The binder covered a surface of a JAB domain-containing protein from Burkholderiaceae that runs from strands and loops near the N-terminus, across exposed hydrophobic and histidine side chains, to the end of a helix. The binder was a 63-residue minibinder with two helices. All structures and binding effects described here were computed, and none was measured.

Target sequence: MSPELTIPHPFEKEGSVLVEQAVLSLLRTFRQTSTTAPEAGGVLLGFRRGPHLHVTAATTPQPCDRQSRYSFARSEKLHQRLAHEHWHRFDHTGDYLGEWHTHPETKPAPSGIDISEWRRICVERPAHMLFLILGNSSSLWLGCGFGNDVKGRTIDLNC

Starting binder: RRKTNLEVKLEIAKEMVKDFKKIKKKHEKKLKEAGDEDKKEIIKEFLKQAEDRLKKYERLLNN

The two are predicted to dock like this:
């Protein structure tokens, strides 16, 4: 059975976060599995369904993005345009859910820089924002932010 | 524990079927109203993508 990911929402008592298998498969192709693999990232797209977050798509690194082994700086305008093109295909249905990026270590956890950037994103928005970090193997970190609060956990997809 | 992962997945699928039925209907209307062939081709692609999503979620509900 192909893996999809469902976890309890860190903030919503009755909510869940569902990441479709196709999205996980896509993001995993960007894992930093060699010593020269660059950090990758993009935005997460999907639907806010009551207390649930449903991830159905993601943007991926673009030619004008700046990438190195330890940093990823996406073009906000380009990724915003890609999100709008996605929504246009579906008659403007869907939501911006958050962001994803990769870390070169096996068991990823957010850095202080990650937390600072996520808080900046969260304080501009009246909704729970979703954050996903892929490690270089089978683990990822998945969590949410709201205001200054960030809550999440590392998940091993093989477990 | 409240709802199982399967129950959440099916609940979401029901909402996705509702949304994508509306999207399909809107694209079908736009296709009938399109005046030039380039617009028709774009709308056909959008309709196909909406139909693929709809079929996926309908299969989940029928299993």
């Amino acid at each position: 059975m192909s893996p999809e990911l469902t976890i309890p929402h860190p903030f919503e008592k009755e909510g869940s976060v569902l990441v479709e298998q196709a999205v996980l498969s896509l993001l995993r192709t960007f894992r930093q599995t060699s010593t020269t693999a660059p950090e990758a990232g993009g935005v997460l797209l999907g639907f806010r369904r009551g207390p649930h977050l449903h991830v159905t798509a993601a943007t991926t690194p673009q030619p004008c993005d700046r990438q190195s082994r330890y940093s990823f700086a996406r073009s906000e305008k380009l990724h915003q345009r890609l999100a709008h093109e996605h929504w246009h295909r579906f008659d403007h249905t869907g939501d911006y859910l958050g962001e994803w990026h990769t870390h070169p270590e096996t068991k990823p956890a957010p850095s202080g820089i990650d937390i600072s950037e996520w808080r900046r994103i969260c304080v501009e928005r009246p909704a729970h924002m979703l954050f996903l970090i892929l490690g270089n193997s089978s683990s990822l970190w998945l969590g949410c932010g709201f205001g200054n609060d960030v809550k999440g956990r590392t998940i091993d997809l093989n477990c | 524990r409240r709802k199982t992962n399967l129950e959440v997945k099916l609940e979401i699928a029901k909402e996705m079927v509702k949304d994508f039925k509306k999207i399909k209907k809107k694209h079908e209307k736009k296709l009938k109203e399109a005046g030039d062939e380039d617009k028709k081709e774009i709308i056909k692609e959008f309709l196909k993508q909406a139909e693929d999503r709809l079929k996926k979620y309908e299969r989940l509900l029928n299993n």

Each step edited the parent sequence, the best binder up to that point. Edited residues belong to the binder, and the partners they touch belong to the target. Edits came in groups, so explanations are inferences.

Step 1 changed glutamate 15 to histidine, phenylalanine 20 to tryptophan and arginine 53 to leucine. Glu15 had rested against Arg49 and Phe20 against Phe90, while Arg53 reached Glu20, Phe90 and the Thr56 backbone. Predicted binding trailed far behind that of the parent sequence. No reliable pose emerged; tryptophan may have been too bulky beside Phe90.

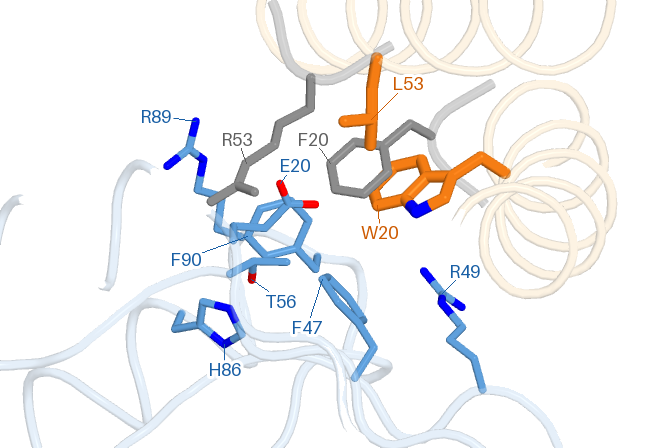
Arginine 53 to leucine and phenylalanine 20 to tryptophan near target Glu20 and Phe90, with old side chains gray, new ones orange and target residues blue. In every panel, a dashed line is a polar contact in that particular model; the description keeps to bonds found in a majority of the models.

Step 2 changed aspartate 19 to glutamate, isoleucine 23 to valine and glutamine 49 to tyrosine. Asp19 had formed a salt bridge with Arg49, Ile23 had touched Phe90, Asp91 and Thr93, and Gln49 had met Phe90. The edits were classed as strongly affinity-reducing in prediction. The binder found no convincing placement, perhaps because its fit around Phe90 changed on two sides.

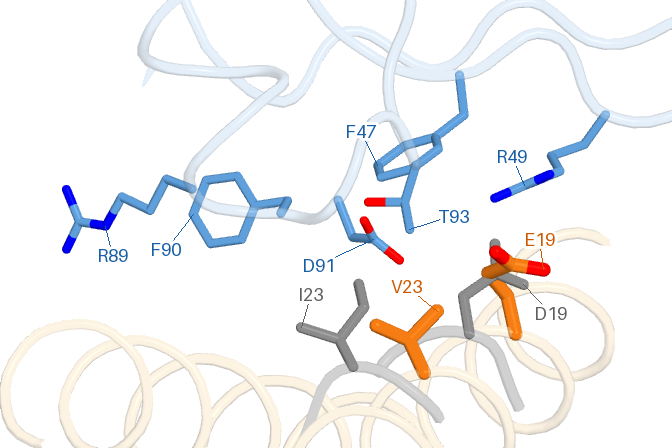
Isoleucine 23 to valine and aspartate 19 to glutamate, with target Arg49, Phe90 and Asp91.

Step 3 changed aspartate 19 to glutamate, phenylalanine 20 to methionine and phenylalanine 46 to tyrosine. The old residues had contacted Arg49, Phe90, and His88 with Arg89, respectively. Against the parent sequence, the variant roughly tied on predicted affinity and was not kept. In a shifted pose, Glu19 retained the salt bridge, Met20 lacked a steady partner and Tyr46 met Phe90. Glutamate at 19 was thus unlikely to explain step 2 alone.

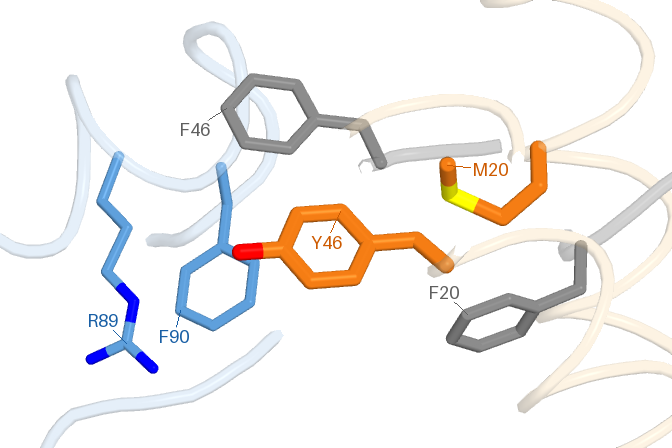
Phenylalanine 46 to tyrosine and phenylalanine 20 to methionine near target Arg89 and Phe90, with the old binder laid onto the new pose.

Step 4 changed asparagine 5 to tyrosine, isoleucine 23 to methionine and lysine 30 to glutamine. Asn5 had touched Thr6, Ile23 had lain by Phe90, and Lys30 had paired with Asp91. Modelled binding fell far short of the parent's. The pose was uncertain, possibly because two edits disturbed contacts around Asp91.

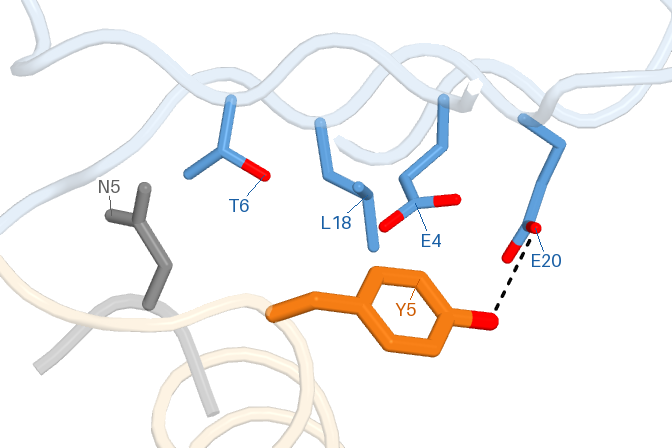
Asparagine 5 to tyrosine, with target Glu4 and Thr6.

Step 5 changed arginine 2 to methionine, lysine 9 to glutamate and aspartate 19 to serine. Arg2 had hydrogen-bonded to the Lys13 backbone, while Lys9 and Asp19 had formed salt bridges with Glu4 and Arg49. The computed effect was a large reduction in affinity. No dependable complex formed, plausibly because both charge pairs were removed and an acid now faced Glu4.

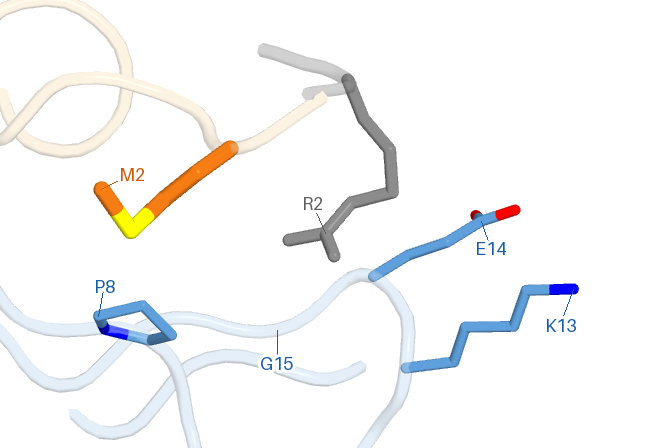
Arginine 2 to methionine near target Lys13 and Glu14, with the variant laid onto the earlier pose.

Step 6 changed glutamate 11 to arginine, glutamate 15 to glutamine and arginine 53 to glycine. Glu11 had grazed His52, Glu15 had touched Arg49, and Arg53 had spanned Glu20, Thr56 and Phe90. The variant lost heavily to its parent on predicted affinity. It could not be placed reliably; glycine offers Phe90 no side chain and tends to weaken helices.

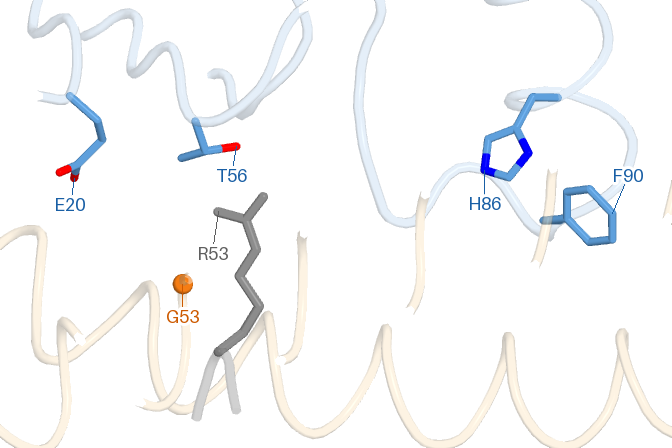
Arginine 53 to glycine, with target Glu20, Thr56 and Phe90.

Step 7 changed asparagine 5 to glutamate, phenylalanine 20 to tyrosine and lysine 56 to arginine. Their partners had been Thr6, Phe90 and Glu20, respectively. Predicted binding lagged far behind the parent's. Glu5 and Tyr20 kept their partners, but Arg56 lost the salt bridge. Binder Met16, Ile23 and His27 also let go of Phe47, Phe90 and Arg89, suggesting a poorer overall fit.

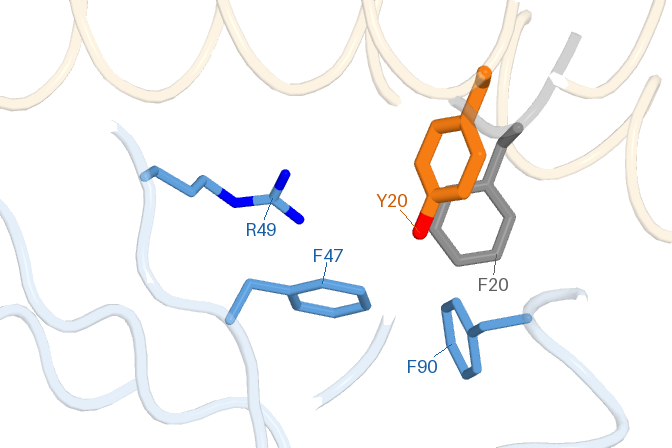
Phenylalanine 20 to tyrosine, with target Phe47, Arg49 and Phe90.

Step 8 changed lysine 9 to tyrosine, alanine 50 to glycine and lysine 56 to isoleucine. The lysines had paired with Glu4 and Glu20, and Ala50 had brushed Phe90. This combination was predicted to be sharply affinity-reducing. No trustworthy pose remained, consistent with removing two salt bridges and loosening a helix.

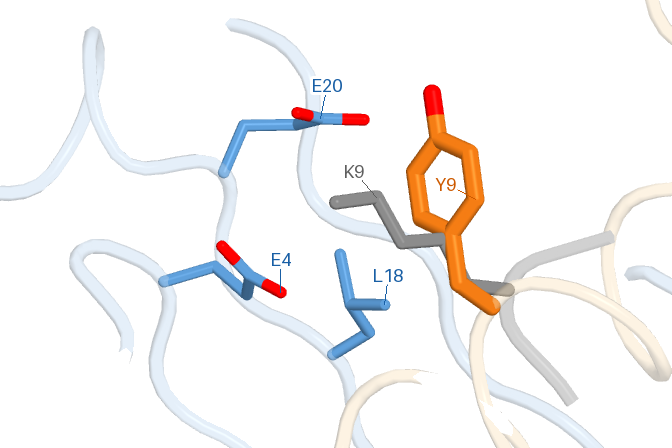
Lysine 9 to tyrosine, with target Glu4, Leu18 and Glu20.

Step 9 changed asparagine 5 to aspartate, histidine 27 to tyrosine and arginine 53 to methionine. Asn5 had touched Thr6, His27 had hydrogen-bonded to the Arg89 backbone, and Arg53 had reached Glu20, Thr56 and Phe90. Against the parent sequence, the variant lost by a wide margin on computed affinity. Its placement was unresolved, so contacts could not identify a cause.

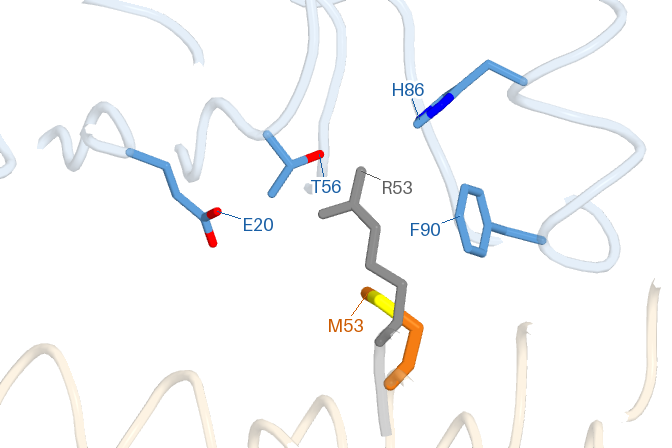
Arginine 53 to methionine, with target Glu20, Thr56 and Phe90.

Step 10 changed lysine 22 to arginine, phenylalanine 46 to tyrosine and glutamine 49 to serine. Lys22 had no steady partner, Phe46 had lain against His88 and Arg89, and Gln49 against Phe90. Predicted binding surpassed the parent's, and this variant became the parent sequence. Arg22 formed a salt bridge with Asp91, Tyr46 hydrogen-bonded to Glu85, and Ser49 hydrogen-bonded to Arg89 while still touching Phe90. These polar links probably secured the end of the target helix, though no edit could be credited alone.

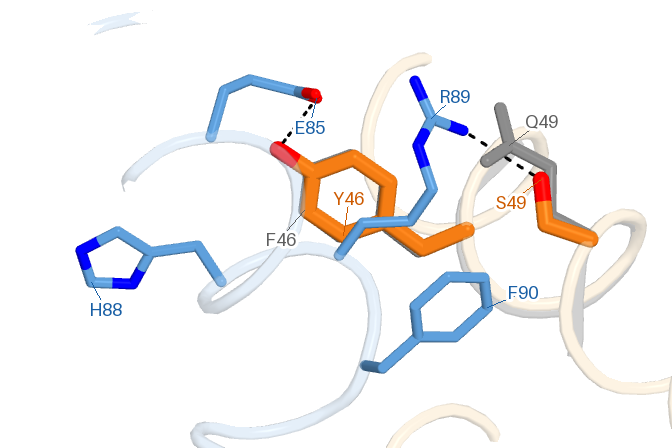
Phenylalanine 46 to tyrosine and glutamine 49 to serine, with target Glu85, Arg89 and Phe90.

Step 11 changed arginine 1 to methionine, asparagine 5 to isoleucine and alanine 50 to aspartate. Arg1 had skimmed Glu14, Asn5 had touched Thr6, and Ala50 had brushed Phe90. The modelled result was strongly affinity-reducing. Met1 and Ile5 kept those contacts and Asp50 paired with Arg89, but binder His27 lost its bond to that residue's backbone, and Ile23 left Asp91 and Thr93. The new salt bridge apparently came at the expense of neighbouring contacts.

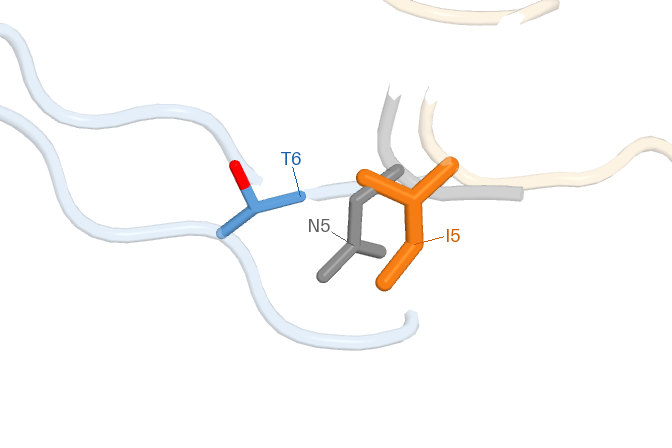
Asparagine 5 to isoleucine, with target Thr6.

Step 12 changed glutamate 15 to aspartate, phenylalanine 20 to methionine and arginine 53 to methionine. Glu15 had touched Arg49, Phe20 had contacted Phe47 and Phe90, and Arg53 had engaged Glu20, Thr56 and Phe90. The variant beat its parent on predicted affinity and became the new parent sequence. Asp15 and Met20 kept their partners, Met53 retained only Phe90, and binder Glu11 gained a hydrogen bond to His52. Flexible methionines may have fitted the aromatic patch well, although neither had brought a gain alongside the different edits of steps 3 and 9.

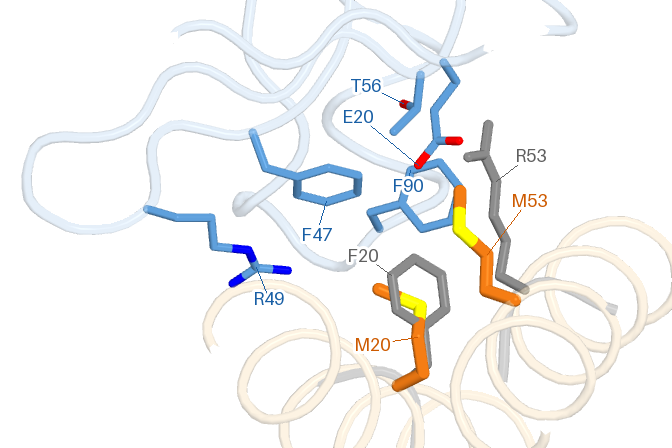
Arginine 53 to methionine and phenylalanine 20 to methionine, with target Glu20, Phe47 and Phe90.

Step 13 changed asparagine 5 to tyrosine, tyrosine 46 to methionine and lysine 56 to tyrosine. Asn5 had touched Thr6, Tyr46 had engaged Glu85, His88 and Arg89, and Lys56 had paired with Glu20. Computed binding fell far below the parent's. Tyr5 added contact with Ile7, but Met46 held only Arg89 and Tyr56 merely grazed Glu20. Losing both polar links probably outweighed the added packing.

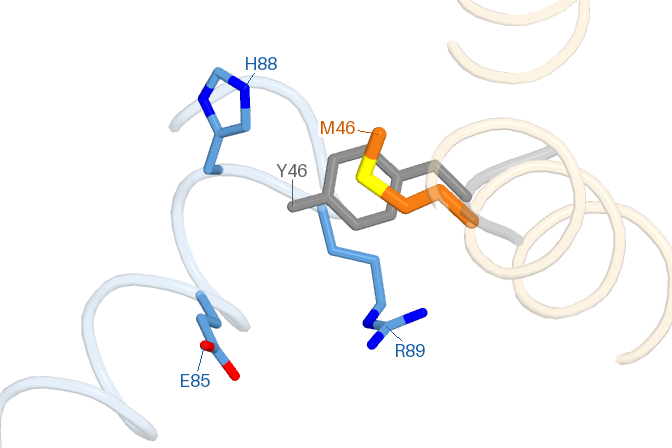
Tyrosine 46 to methionine, with target Glu85, His88 and Arg89.

Step 14 changed glutamate 45 to lysine, tyrosine 46 to phenylalanine and lysine 56 to leucine. Glu45 had sat near the like-charged Glu85, to which Tyr46 hydrogen-bonded, and Lys56 had paired with Glu20. The edits were classed as affinity-reducing in prediction. Lys45 only brushed Arg89, Phe46 kept His88 and Arg89, and Leu56 had no steady partner. Relieving the repulsion apparently did not repay losing the same two polar links.

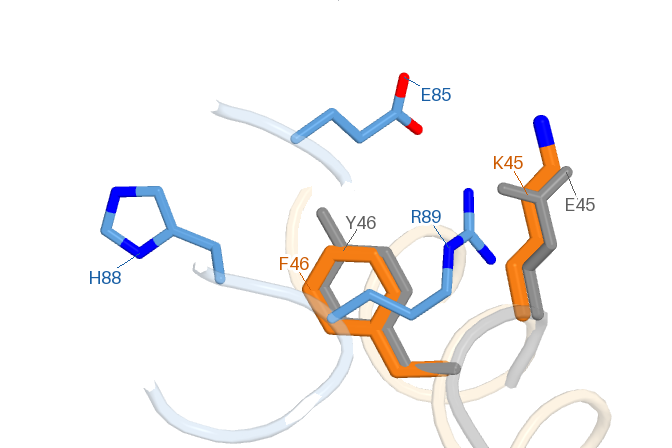
Tyrosine 46 to phenylalanine and glutamate 45 to lysine, with target Glu85, His88 and Arg89.

Step 15 changed glutamate 11 to alanine, isoleucine 23 to tryptophan and methionine 53 to leucine. Glu11 had bonded to His52, Ile23 had touched Phe90 and Asp91, and Met53 had met Phe90. Against the parent sequence, the variant lost badly on modelled affinity. No firm pose emerged, as with valine or methionine at 23, hinting that isoleucine's shape mattered.

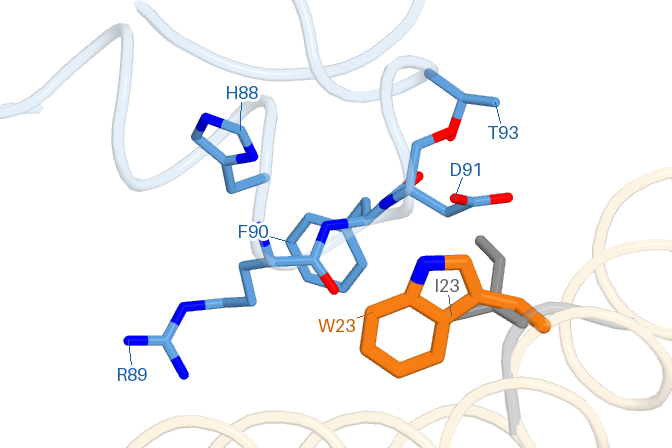
Isoleucine 23 to tryptophan near target Phe90 and Asp91, with the variant laid onto the earlier pose.

Step 16 changed glutamate 11 to aspartate, methionine 16 to arginine and aspartate 19 to methionine. Glu11 had bonded to His52, Met16 had lain against Phe47, Arg49 and His54, and Asp19 had paired with Arg49. Predicted binding trailed the parent's. Asp11 lost His52, Met19 moved to Phe47 and Thr93, and Arg16 hydrogen-bonded to His54 but approached Arg49. That repulsion may have hurt, even though binder Asp15 took over the salt bridge.

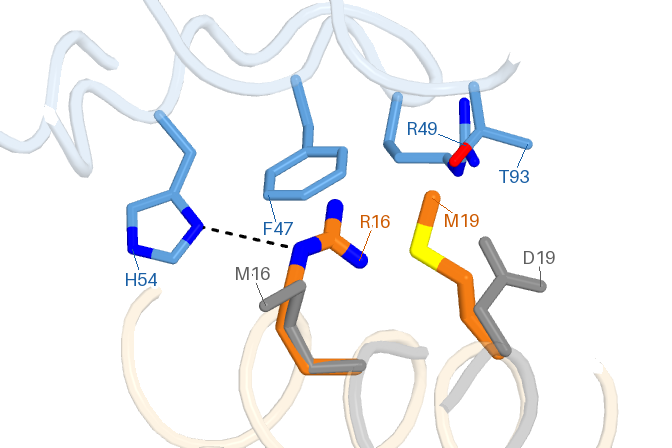
Methionine 16 to arginine and aspartate 19 to methionine, with target Phe47, Arg49 and His54.

Step 17 changed glutamate 11 to proline, methionine 20 to arginine and serine 49 to arginine. Glu11 had bonded to His52, Met20 had touched Phe47 and Phe90, and Ser49 had bonded to Arg89. The computed effect was severely affinity-reducing. The complex was poorly defined; proline disrupts helices, and the new positive charges probably suited neither the aromatic patch nor Arg89.

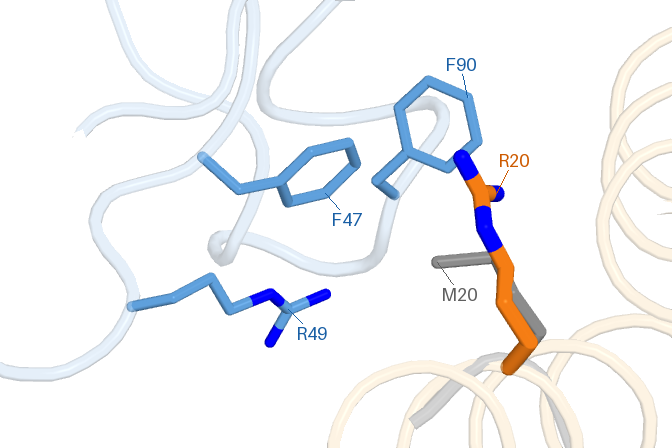
Methionine 20 to arginine near target Phe47 and Phe90, with the variant laid onto the earlier pose.

Step 18 changed lysine 9 to histidine, glutamate 11 to asparagine and isoleucine 12 to leucine. Lys9 had paired with Glu4, Glu11 had bonded to His52, and Ile12 had nestled against Leu18, His52 and His54. The variant lost heavily to its parent on predicted affinity. No credible pose appeared, perhaps because three neighbouring contacts changed together.

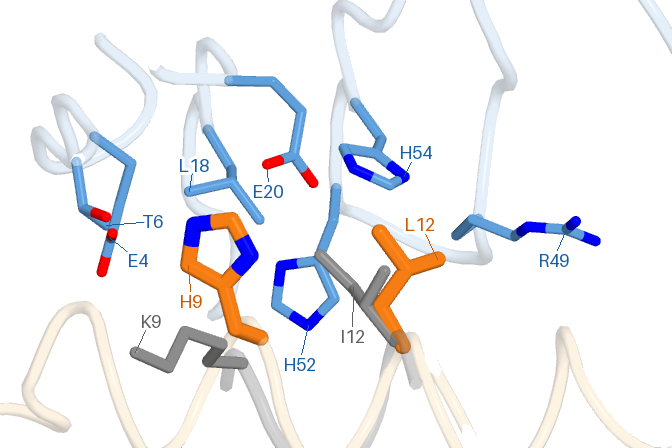
Isoleucine 12 to leucine and lysine 9 to histidine near target Glu4, Leu18 and His54, with the variant laid onto the earlier pose.

The best design was that of step 12, which also carried the edits of step 10. It had a confidently modelled interface and was predicted to bind far better than the start.

Final binder: RRKTNLEVKLEIAKDMVKDMKRIKKKHEKKLKEAGDEDKKEIIKEYLKSAEDMLKKYERLLNN

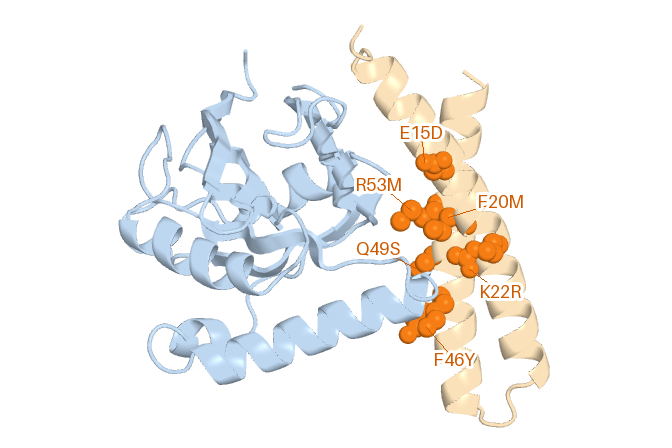
The final complex, with the target pale blue, the binder pale orange and side chains that differ from the start as orange spheres.

The predictions favored a hydrophobic centre of moderately sized side chains: binder Ile12 against target Leu18 and His54, Met16 against Phe47, and Met20, Ile23 and Met53 around Phe90. Around it they favored complementary charges, with binder Lys9 facing Glu4, Lys56 facing Glu20, Arg22 and Lys26 facing Asp91, and acids at 15 and 19 beside Arg49. Hydrogen bonds completed the interface, from binder Glu11 to His52, Tyr46 to Glu85, His27 and a small Ser49 to Arg89, and Tyr57 to Glu20 and His54.

Although no edit was tested alone, the predictions disfavored variants with tryptophan beside target Phe90, positive charge near target Arg49 or Arg89, glycine or proline within the binder's helices, or replacements for binder Asn5, Lys9, Glu11, Ile23 or Lys56.